Side-chain choices for a nanobody against YoeB

YoeB is a bacterial endoribonuclease, the toxin of a toxin-antitoxin pair. The site in question is a patch of strands with loops on either side.

Target sequence: MSWKIILSKQAAKDAKKIASAGLKPKVQKLLGILQENPYQPPYEKLVGDLKDYYSRRINIQHRLVYQVLESERMIKILRMWSHYE

Starting nanobody: QWQLVESGGGLVQAGGSLRLSCTASGRTPILLGVGWYRQTAGNEREWVAYILIDDRTKYADSVKGRFTISRDNAKNTVYLQMNSLKPEDTAVYYCAAVTNGRRFLRKEGSYDSWGQGTPVTVSS

Predicted complex (target, then binder):
């Protein structure tokens, strides 16, 4: 029943910035939700050419962008950091 | 805010090459997709290529095999490598981005940010 989380190379770099900004607990909570049920609201489902893609807010600045790979029962985290000055 | 700025356009002989750059600067949101369009006088913008957040790419039939879109995340830049250029490729080239889950990257209206354009002239 559990989903496997994998990170892209860029998402791994983003995660370091998230940790430095003190947002690691918020992201860990979101990943726990995804592991249990990636379709548990609230989330934004993207459409068109991005139909397998989803996003969830981390805070007012950053979003977790991920792909749900149904056949592999995996969730690939693509990005989590917006450039912010 | 944030902006897209194209560069790399110019005058080139038929058969030559150019590399266009599209750089995002400022408080840049996550770019879900980046596309290139081109426009000649009196015509609508024509889709050329796009690259998605997961690096999947798609090309218009007229440029397939000659143009390559790529991305360098460290530089916040998307490139369009244009090889084997033809006079028909003469246009103003624009880059555009999707940041909020727009529907169809081939549709101009799906993009929520556009660069100012960079002119490319291919002479015989």
């Amino acid at each position: 029943m559990s989903w496997k989380i994998i990170l892209s190379k860029q998402a791994a770099k983003d995660a370091k910035k998230i940790a430095s900004a003190g947002l690691k607990p918020k992201v860990q909570k979101l990943l726990g939700i995804l592991q249990e049920n990636p379709y548990q609201p609230p989330y934004e489902k993207l459409v068109g050419d991005l139909k397998d893609y989803y996003s969830r807010r981390i805070n007012i600045q950053h979003r977790l962008v991920y792909q749900v790979l149904e056949s592999e029962r995996m969730i690939k985290i693509l990005r989590m950091w917006s450039h912010y000055e | 805010q944030w902006q897209l700025v194209e560069s790399g356009g110019g005058l080139v002989q038929a058969g030559g090459s150019l590399r266009l750059s599209c750089t995002a600067s400022g408080r840049t949101p996550i770019l879900l997709g980046v596309g290139w369009y081109r426009q000649t006088a009196g015509n609508e913008r024509e889709w050329v290529a796009y690259i998605l957040i997961d690096d999947r790419t798609k090309y218009a039939d007229s440029v397939k095999g000659r143009f390559t879109i790529s991305r360098d995340n460290a530089k916040n830049t998307v490139y369009l490598q244009m090889n084997s250029l033809k006079p028909e490729d003469t246009a103003v080239y624009y880059c555009a981005a999707v940041t909020n889950g727009r529907r169809f990257l081939r549709k101009e209206g799906s993009y929520d940010s556009w660069g100012q354009g960079t002119p490319v002239t291919v002479s015989s």

Numbering is sequential along each chain. At the outset, the nanobody's CDR1 and CDR2 loops cover target Tyr53, Val65 and Arg79, while CDR3 meets the target loop around Asp49. All structures and binding outcomes here are computed, and none is measured. Each step modifies the best design so far, called the reference, and is compared with it.

1. The binder gets asparagine in place of Asp54, which packs against and hydrogen-bonds to target Tyr53, and glycine in place of Arg103, which grazes target Val47 through Asp49. When both enter the reference, predicted binding improves. Asn54 keeps the same contacts, while Gly103 forms a backbone hydrogen bond with target Asp49, perhaps because glycine's flexibility lets the loops fit together. Both replacements carry forward.

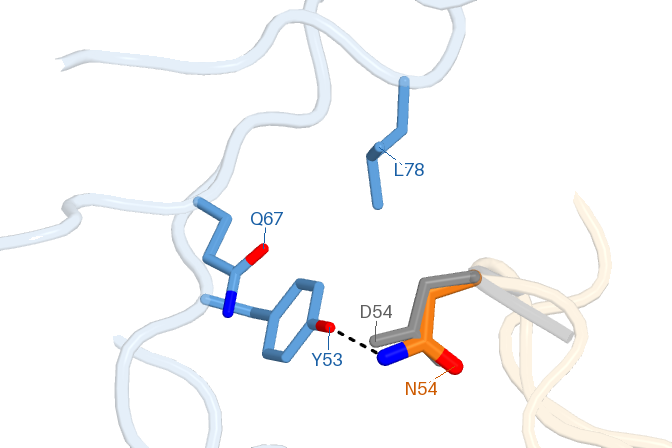
Asparagine (orange) in place of binder Asp54 (gray), with target Tyr53, Gln67 and Leu78 in blue. In every panel, a dashed line is a polar contact in that particular model; the description keeps to bonds found in a majority of the models.

2. Isoleucine goes in place of binder Arg27, which rests on target Tyr84, and lysine in place of Phe104, which lies against target Gly48 and Asp49. The result is a predicted regression from the reference, which stays. Both new residues make only glancing contact, and binder Gly103 loses its backbone bond, suggesting that the phenylalanine helps seat CDR3.

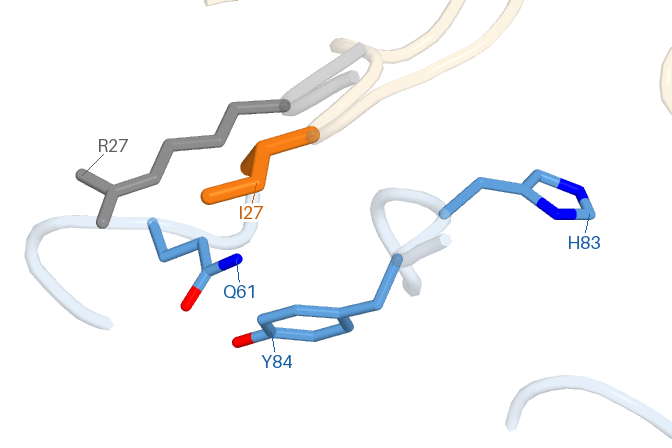
Isoleucine in place of binder Arg27, near target Gln61, His83 and Tyr84.

3. This step puts glutamine in place of binder Thr28, whose backbone bonds to target His83, and isoleucine in place of Asn54, a partner of target Tyr53. Versus the reference, the variant is predicted to bind far worse and is dropped. It cannot be placed reliably, but isoleucine's inability to form side-chain hydrogen bonds may contribute.

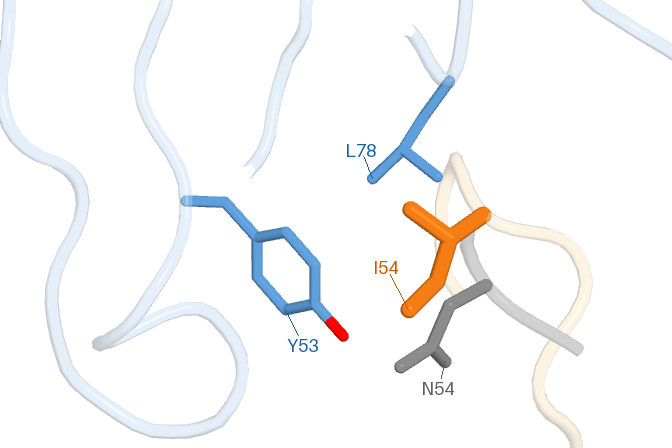
Isoleucine in place of binder Asn54, near target Tyr53 and Leu78.

4. The binder takes serine in place of Pro29, which brushes target Ser82, and valine in place of Leu32, which nestles among target Leu46, Leu50 and Val65. Introducing them sharply lowers predicted affinity, so neither stays. No dependable complex emerges. Valine may be too short for this hydrophobic patch, or serine may loosen CDR1.

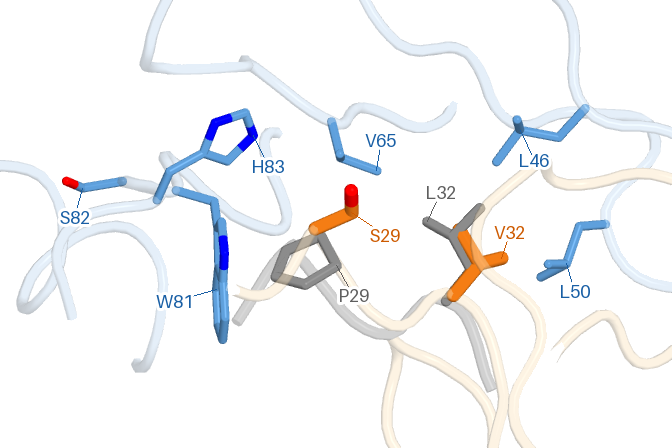
Valine in place of binder Leu32 and serine in place of Pro29, near target Leu46, Leu50 and Ser82.

5. Leucine goes in place of binder Gly101, backbone-bonded to target Val47, and threonine in place of Phe104, which covers target Gly48 and Asp49. With these made, binding is expected to be compromised, and the reference stands. Leu101 finds no lasting contact and Thr104 only skims target Asp49. Binder Tyr50 gains a hydrogen bond there, but CDR1 loses contacts, so the disturbance seems to spread.

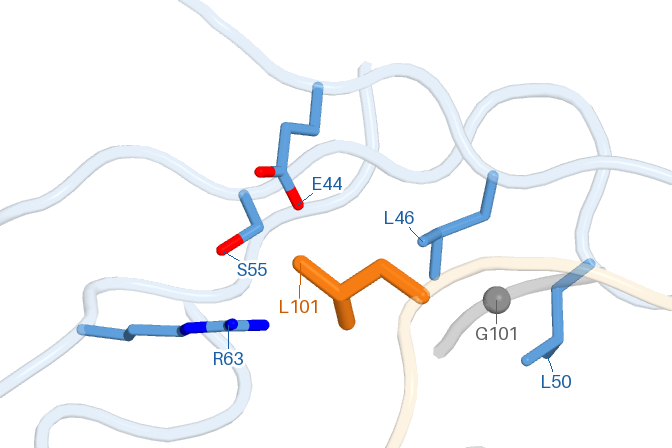
Leucine in place of binder Gly101, near target Glu44, Leu46 and Arg63.

6. The binder receives glutamate in place of Ile30, packed against target Val65, Arg79 and Trp81, and arginine in place of Gly101, bonded to target Val47. With this pair tried, modelled binding drops steeply, and both are discarded. The binding geometry is uncertain, though burying a charge in isoleucine's largely nonpolar seat is probably costly.

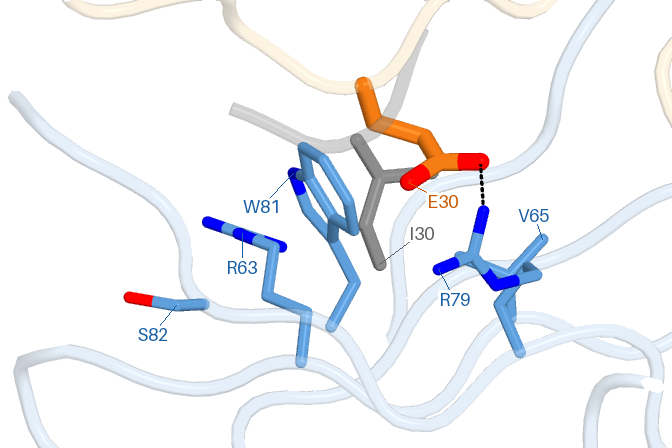
Glutamate in place of binder Ile30, near target Val65, Arg79 and Trp81.

7. Aspartate returns in place of binder Asn54, on target Tyr53, alongside asparagine in place of Thr99, which has no stable target contact. When these enter the reference, predicted binding improves, and both are kept. Asp54 holds target Tyr53 and adds a hydrogen bond to Gln67 and packing on Leu78. Binder Asn99 gains a backbone hydrogen bond with target Arg63, and binder Arg56 a salt bridge with target Asp52. Either replacement could be responsible.

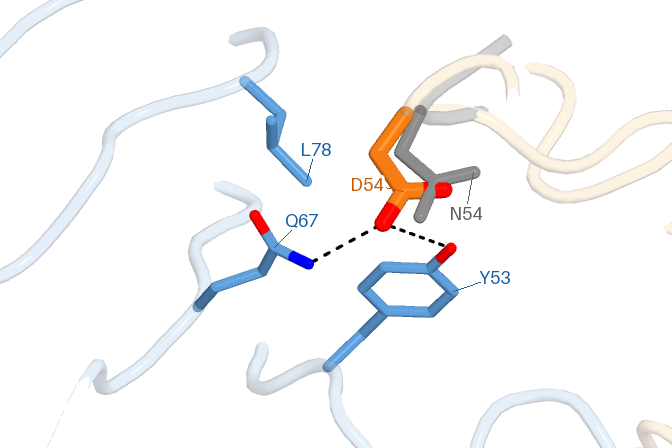
Aspartate in place of binder Asn54, near target Tyr53, Gln67 and Leu78.

8. Lysine goes in place of binder Tyr50, which leans on target Asp49, and isoleucine in place of Asp54, bonded to target Tyr53 and Gln67. The result is a large predicted regression, leaving the reference unchanged. There is no trustworthy structure, but as in step 3, losing polar bonds at binder position 54 is a plausible cause.

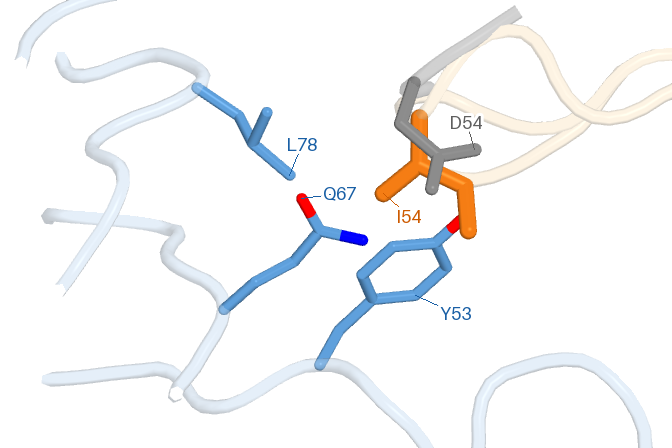
Isoleucine in place of binder Asp54, overlaid on the earlier design's pose, with target Tyr53, Gln67 and Leu78.

9. The binder gets aspartate in place of Ile30, now touching target Arg63, Val65 and Arg79 through Trp81, and tyrosine in place of Leu52, against target Tyr53. Versus the reference, this design binds far worse in prediction and is set aside. Its placement is unresolved, so buried charge and tyrosine's bulk are only candidate explanations.

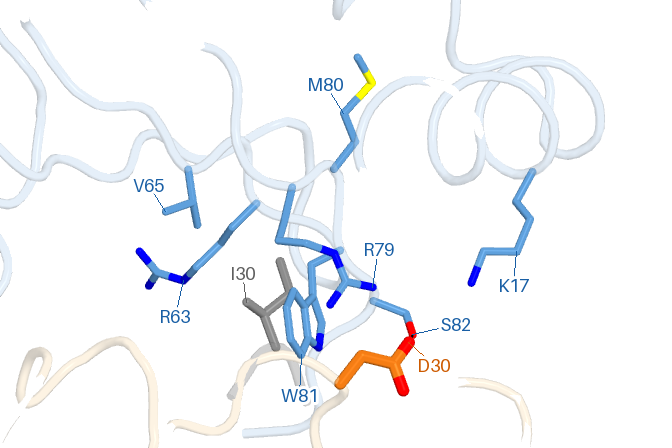
Aspartate in place of binder Ile30, near target Arg63, Val65, Arg79 and Trp81.

10. Aspartate in place of binder Ile30, on that same patch, now comes with histidine in place of Thr28, the backbone partner of target His83. Introducing them greatly lowers computed affinity, and neither is retained. His28 keeps the bond and adds packing, whereas Asp30 trades all of isoleucine's packing for a backbone hydrogen bond with target Arg63. The patch apparently prefers hydrocarbon despite its arginines.

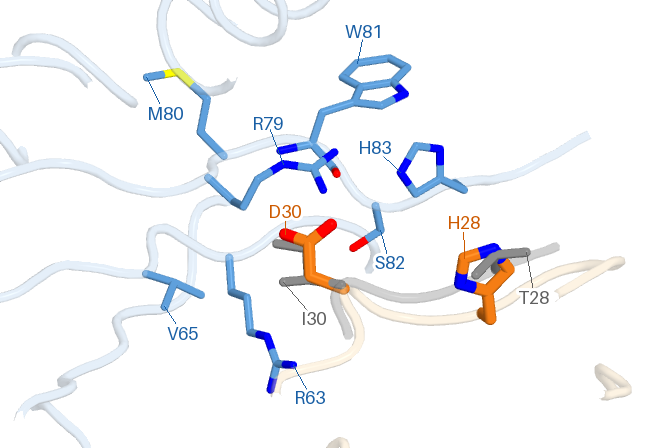
Aspartate in place of binder Ile30 and histidine in place of Thr28, near target Arg63, Val65 and His83.

11. Leucine goes in place of binder Gly33, which lacks persistent target contact, and threonine in place of Asn99, bonded to target Arg63. With both made, binding is expected to suffer badly, so the reference stays. Neither new residue engages the target, and binder Asp54 loses its bond to target Gln67. The missing bonds may matter, as may leucine crowding the neighboring loops.

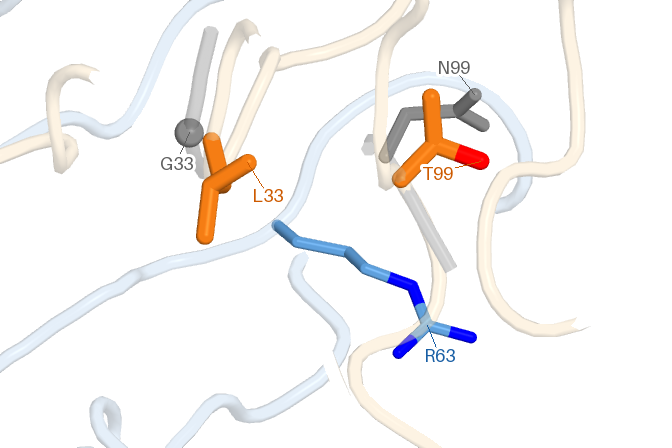
Threonine in place of binder Asn99 and leucine in place of Gly33, with target Arg63.

12. The binder takes tyrosine in place of Gly26, which brushes target His83, and aspartate in place of Gly101, now lightly touching target Glu44, Leu46, Val47 and Leu50. Once they are tried, modelled binding falls sharply, and both are dropped. Tyr26 meets target Glu85, while Asp101 contacts target Leu46 and forms a salt bridge with Arg63. However, it also approaches target Glu44, and that repulsion may outweigh the gains.

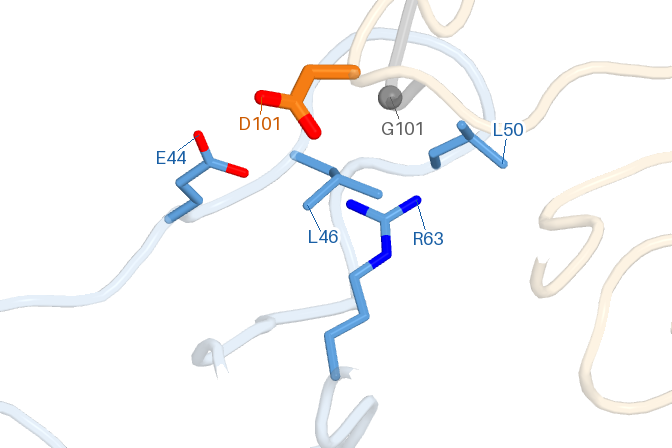
Aspartate in place of binder Gly101, near target Glu44, Leu46 and Arg63.

13. Valine goes in place of binder Ile30, on the patch around target Trp81, and leucine in place of Ile53, against target Tyr53, Val65, Leu78 and Arg79. When these enter the reference, predicted binding declines steeply, so neither is kept. Leu53 retains its partners, but Val30 packs only against target Arg79, suggesting that even one carbon fewer leaves the patch underfilled.

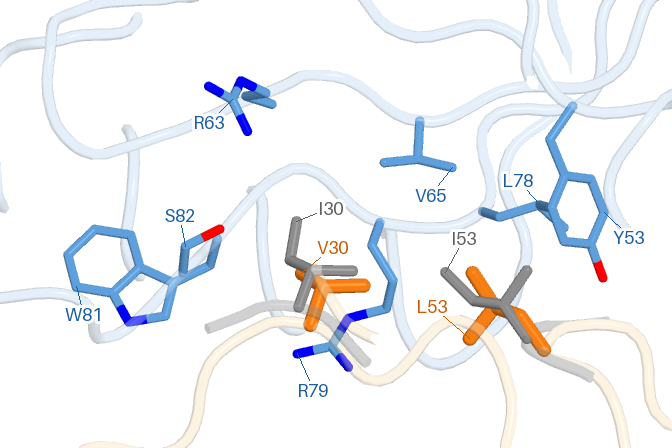
Valine in place of binder Ile30 and leucine in place of Ile53, near target Tyr53, Val65 and Arg79.

14. Histidine goes in place of both binder Arg27, resting on target Tyr84, and Arg106, grazing target Asp49. The result is a predicted regression, and the reference stands. Both histidines keep those contacts and binder Phe104 gains one with target Asp49, so the contacts do not explain the decline.

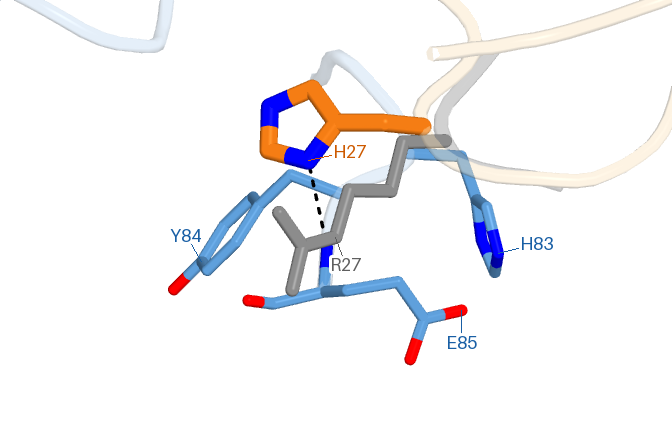
Histidine in place of binder Arg27, near target His83, Tyr84 and Glu85.

15. The binder receives valine in place of Thr28, backbone-bonded to target His83, and glycine in place of Leu105, which bonds to target Asp49 and packs against Leu50. Versus the reference, predicted binding is far worse, and the pair is discarded. Val28 preserves its bond, but Gly105 hardly reaches the target. Binder Phe104 takes over those contacts while CDR2 loses others, so the leucine may help position the wider interface.

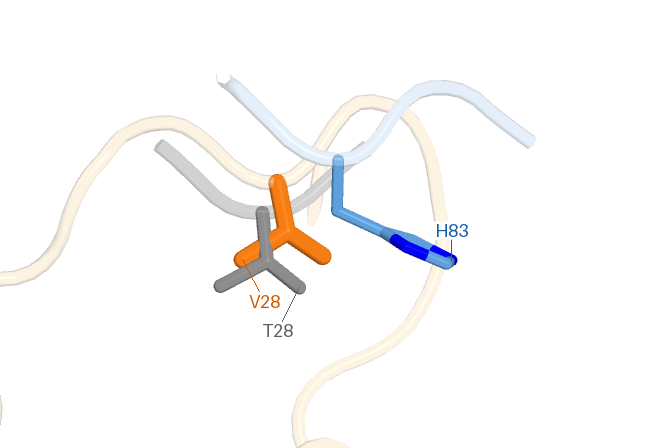
Valine in place of binder Thr28, beside target His83.

16. Valine in place of binder Thr28, beside target His83, is now paired with arginine in place of Gly103, backbone-bonded to target Asp49. Introducing them lowers predicted affinity by a wide margin, and the reference stays. Val28 again keeps its bond, while Arg103 loses the one glycine makes. That fits step 1, although valine could contribute both here and in step 15.

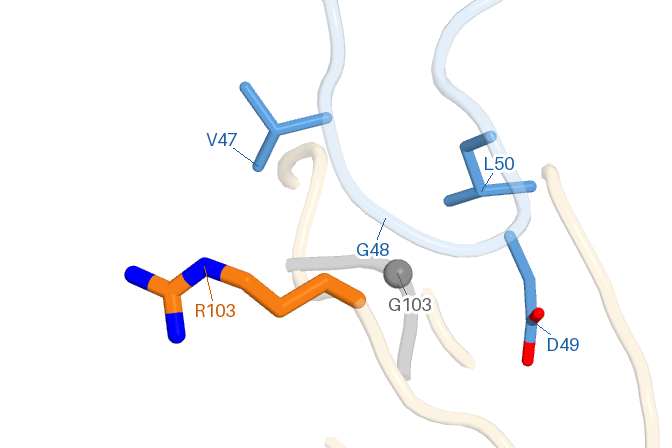
Arginine in place of binder Gly103, near target Val47 through Leu50.

17. Lysine goes in place of binder Arg56, which pairs with target Asp52 and hydrogen-bonds to Tyr53, and proline in place of binder Glu108, which has no regular target contact. With these made, binding is expected to improve, and both carry forward. Neither new residue holds the target, and binder Ile30 loses contact with target Arg63, so contacts do not account for the gain. Proline might stiffen CDR3 helpfully.

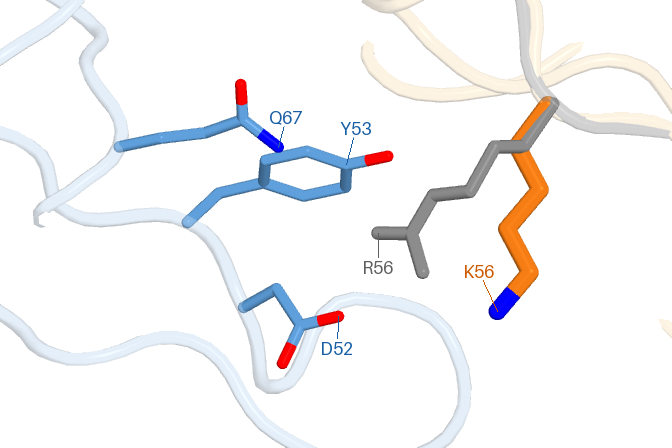
Lysine in place of binder Arg56, near target Asp52, Tyr53 and Gln67.

The best design overall comes from step 17 and is predicted to bind far better than the start, with a confidently modelled interface. It has lysine in place of Arg56, asparagine in place of Thr99, glycine in place of Arg103 and proline in place of Glu108.

Final nanobody: QWQLVESGGGLVQAGGSLRLSCTASGRTPILLGVGWYRQTAGNEREWVAYILIDDKTKYADSVKGRFTISRDNAKNTVYLQMNSLKPEDTAVYYCAAVNNGRGFLRKPGSYDSWGQGTPVTVSS

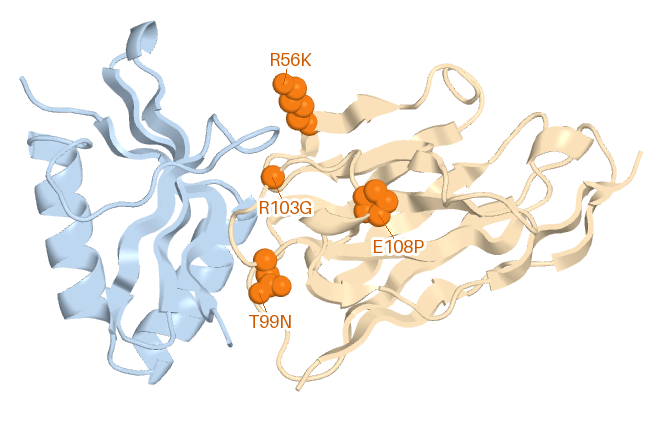
The final complex, with the target pale blue, the binder pale orange and side chains differing from the start as orange spheres.

Because replacements come in pairs, each position's preference is an inference. The predictions favor a hydrophobic center: binder Ile30 on target Val65, Arg79 and Trp81, binder Leu32 on target Leu46 and Leu50, and binder Leu52 and Ile53 around target Tyr53. Beside it they favor a small hydrogen-bonding side chain at binder position 54, where aspartate reaches target Tyr53 and Gln67.

At the target's Asp49 loop, they favor backbone bonds from binder Gly103 and Leu105, supported by aromatic Tyr50 and Phe104. They also lean toward keeping binder Arg27, Thr28, Asn99 and Gly101. In the binder, they argue against acidic or shorter side chains at 30, shortening at 32 or 105, isoleucine at 54, bulk at 101 or 103, and negative charge close to target Glu44.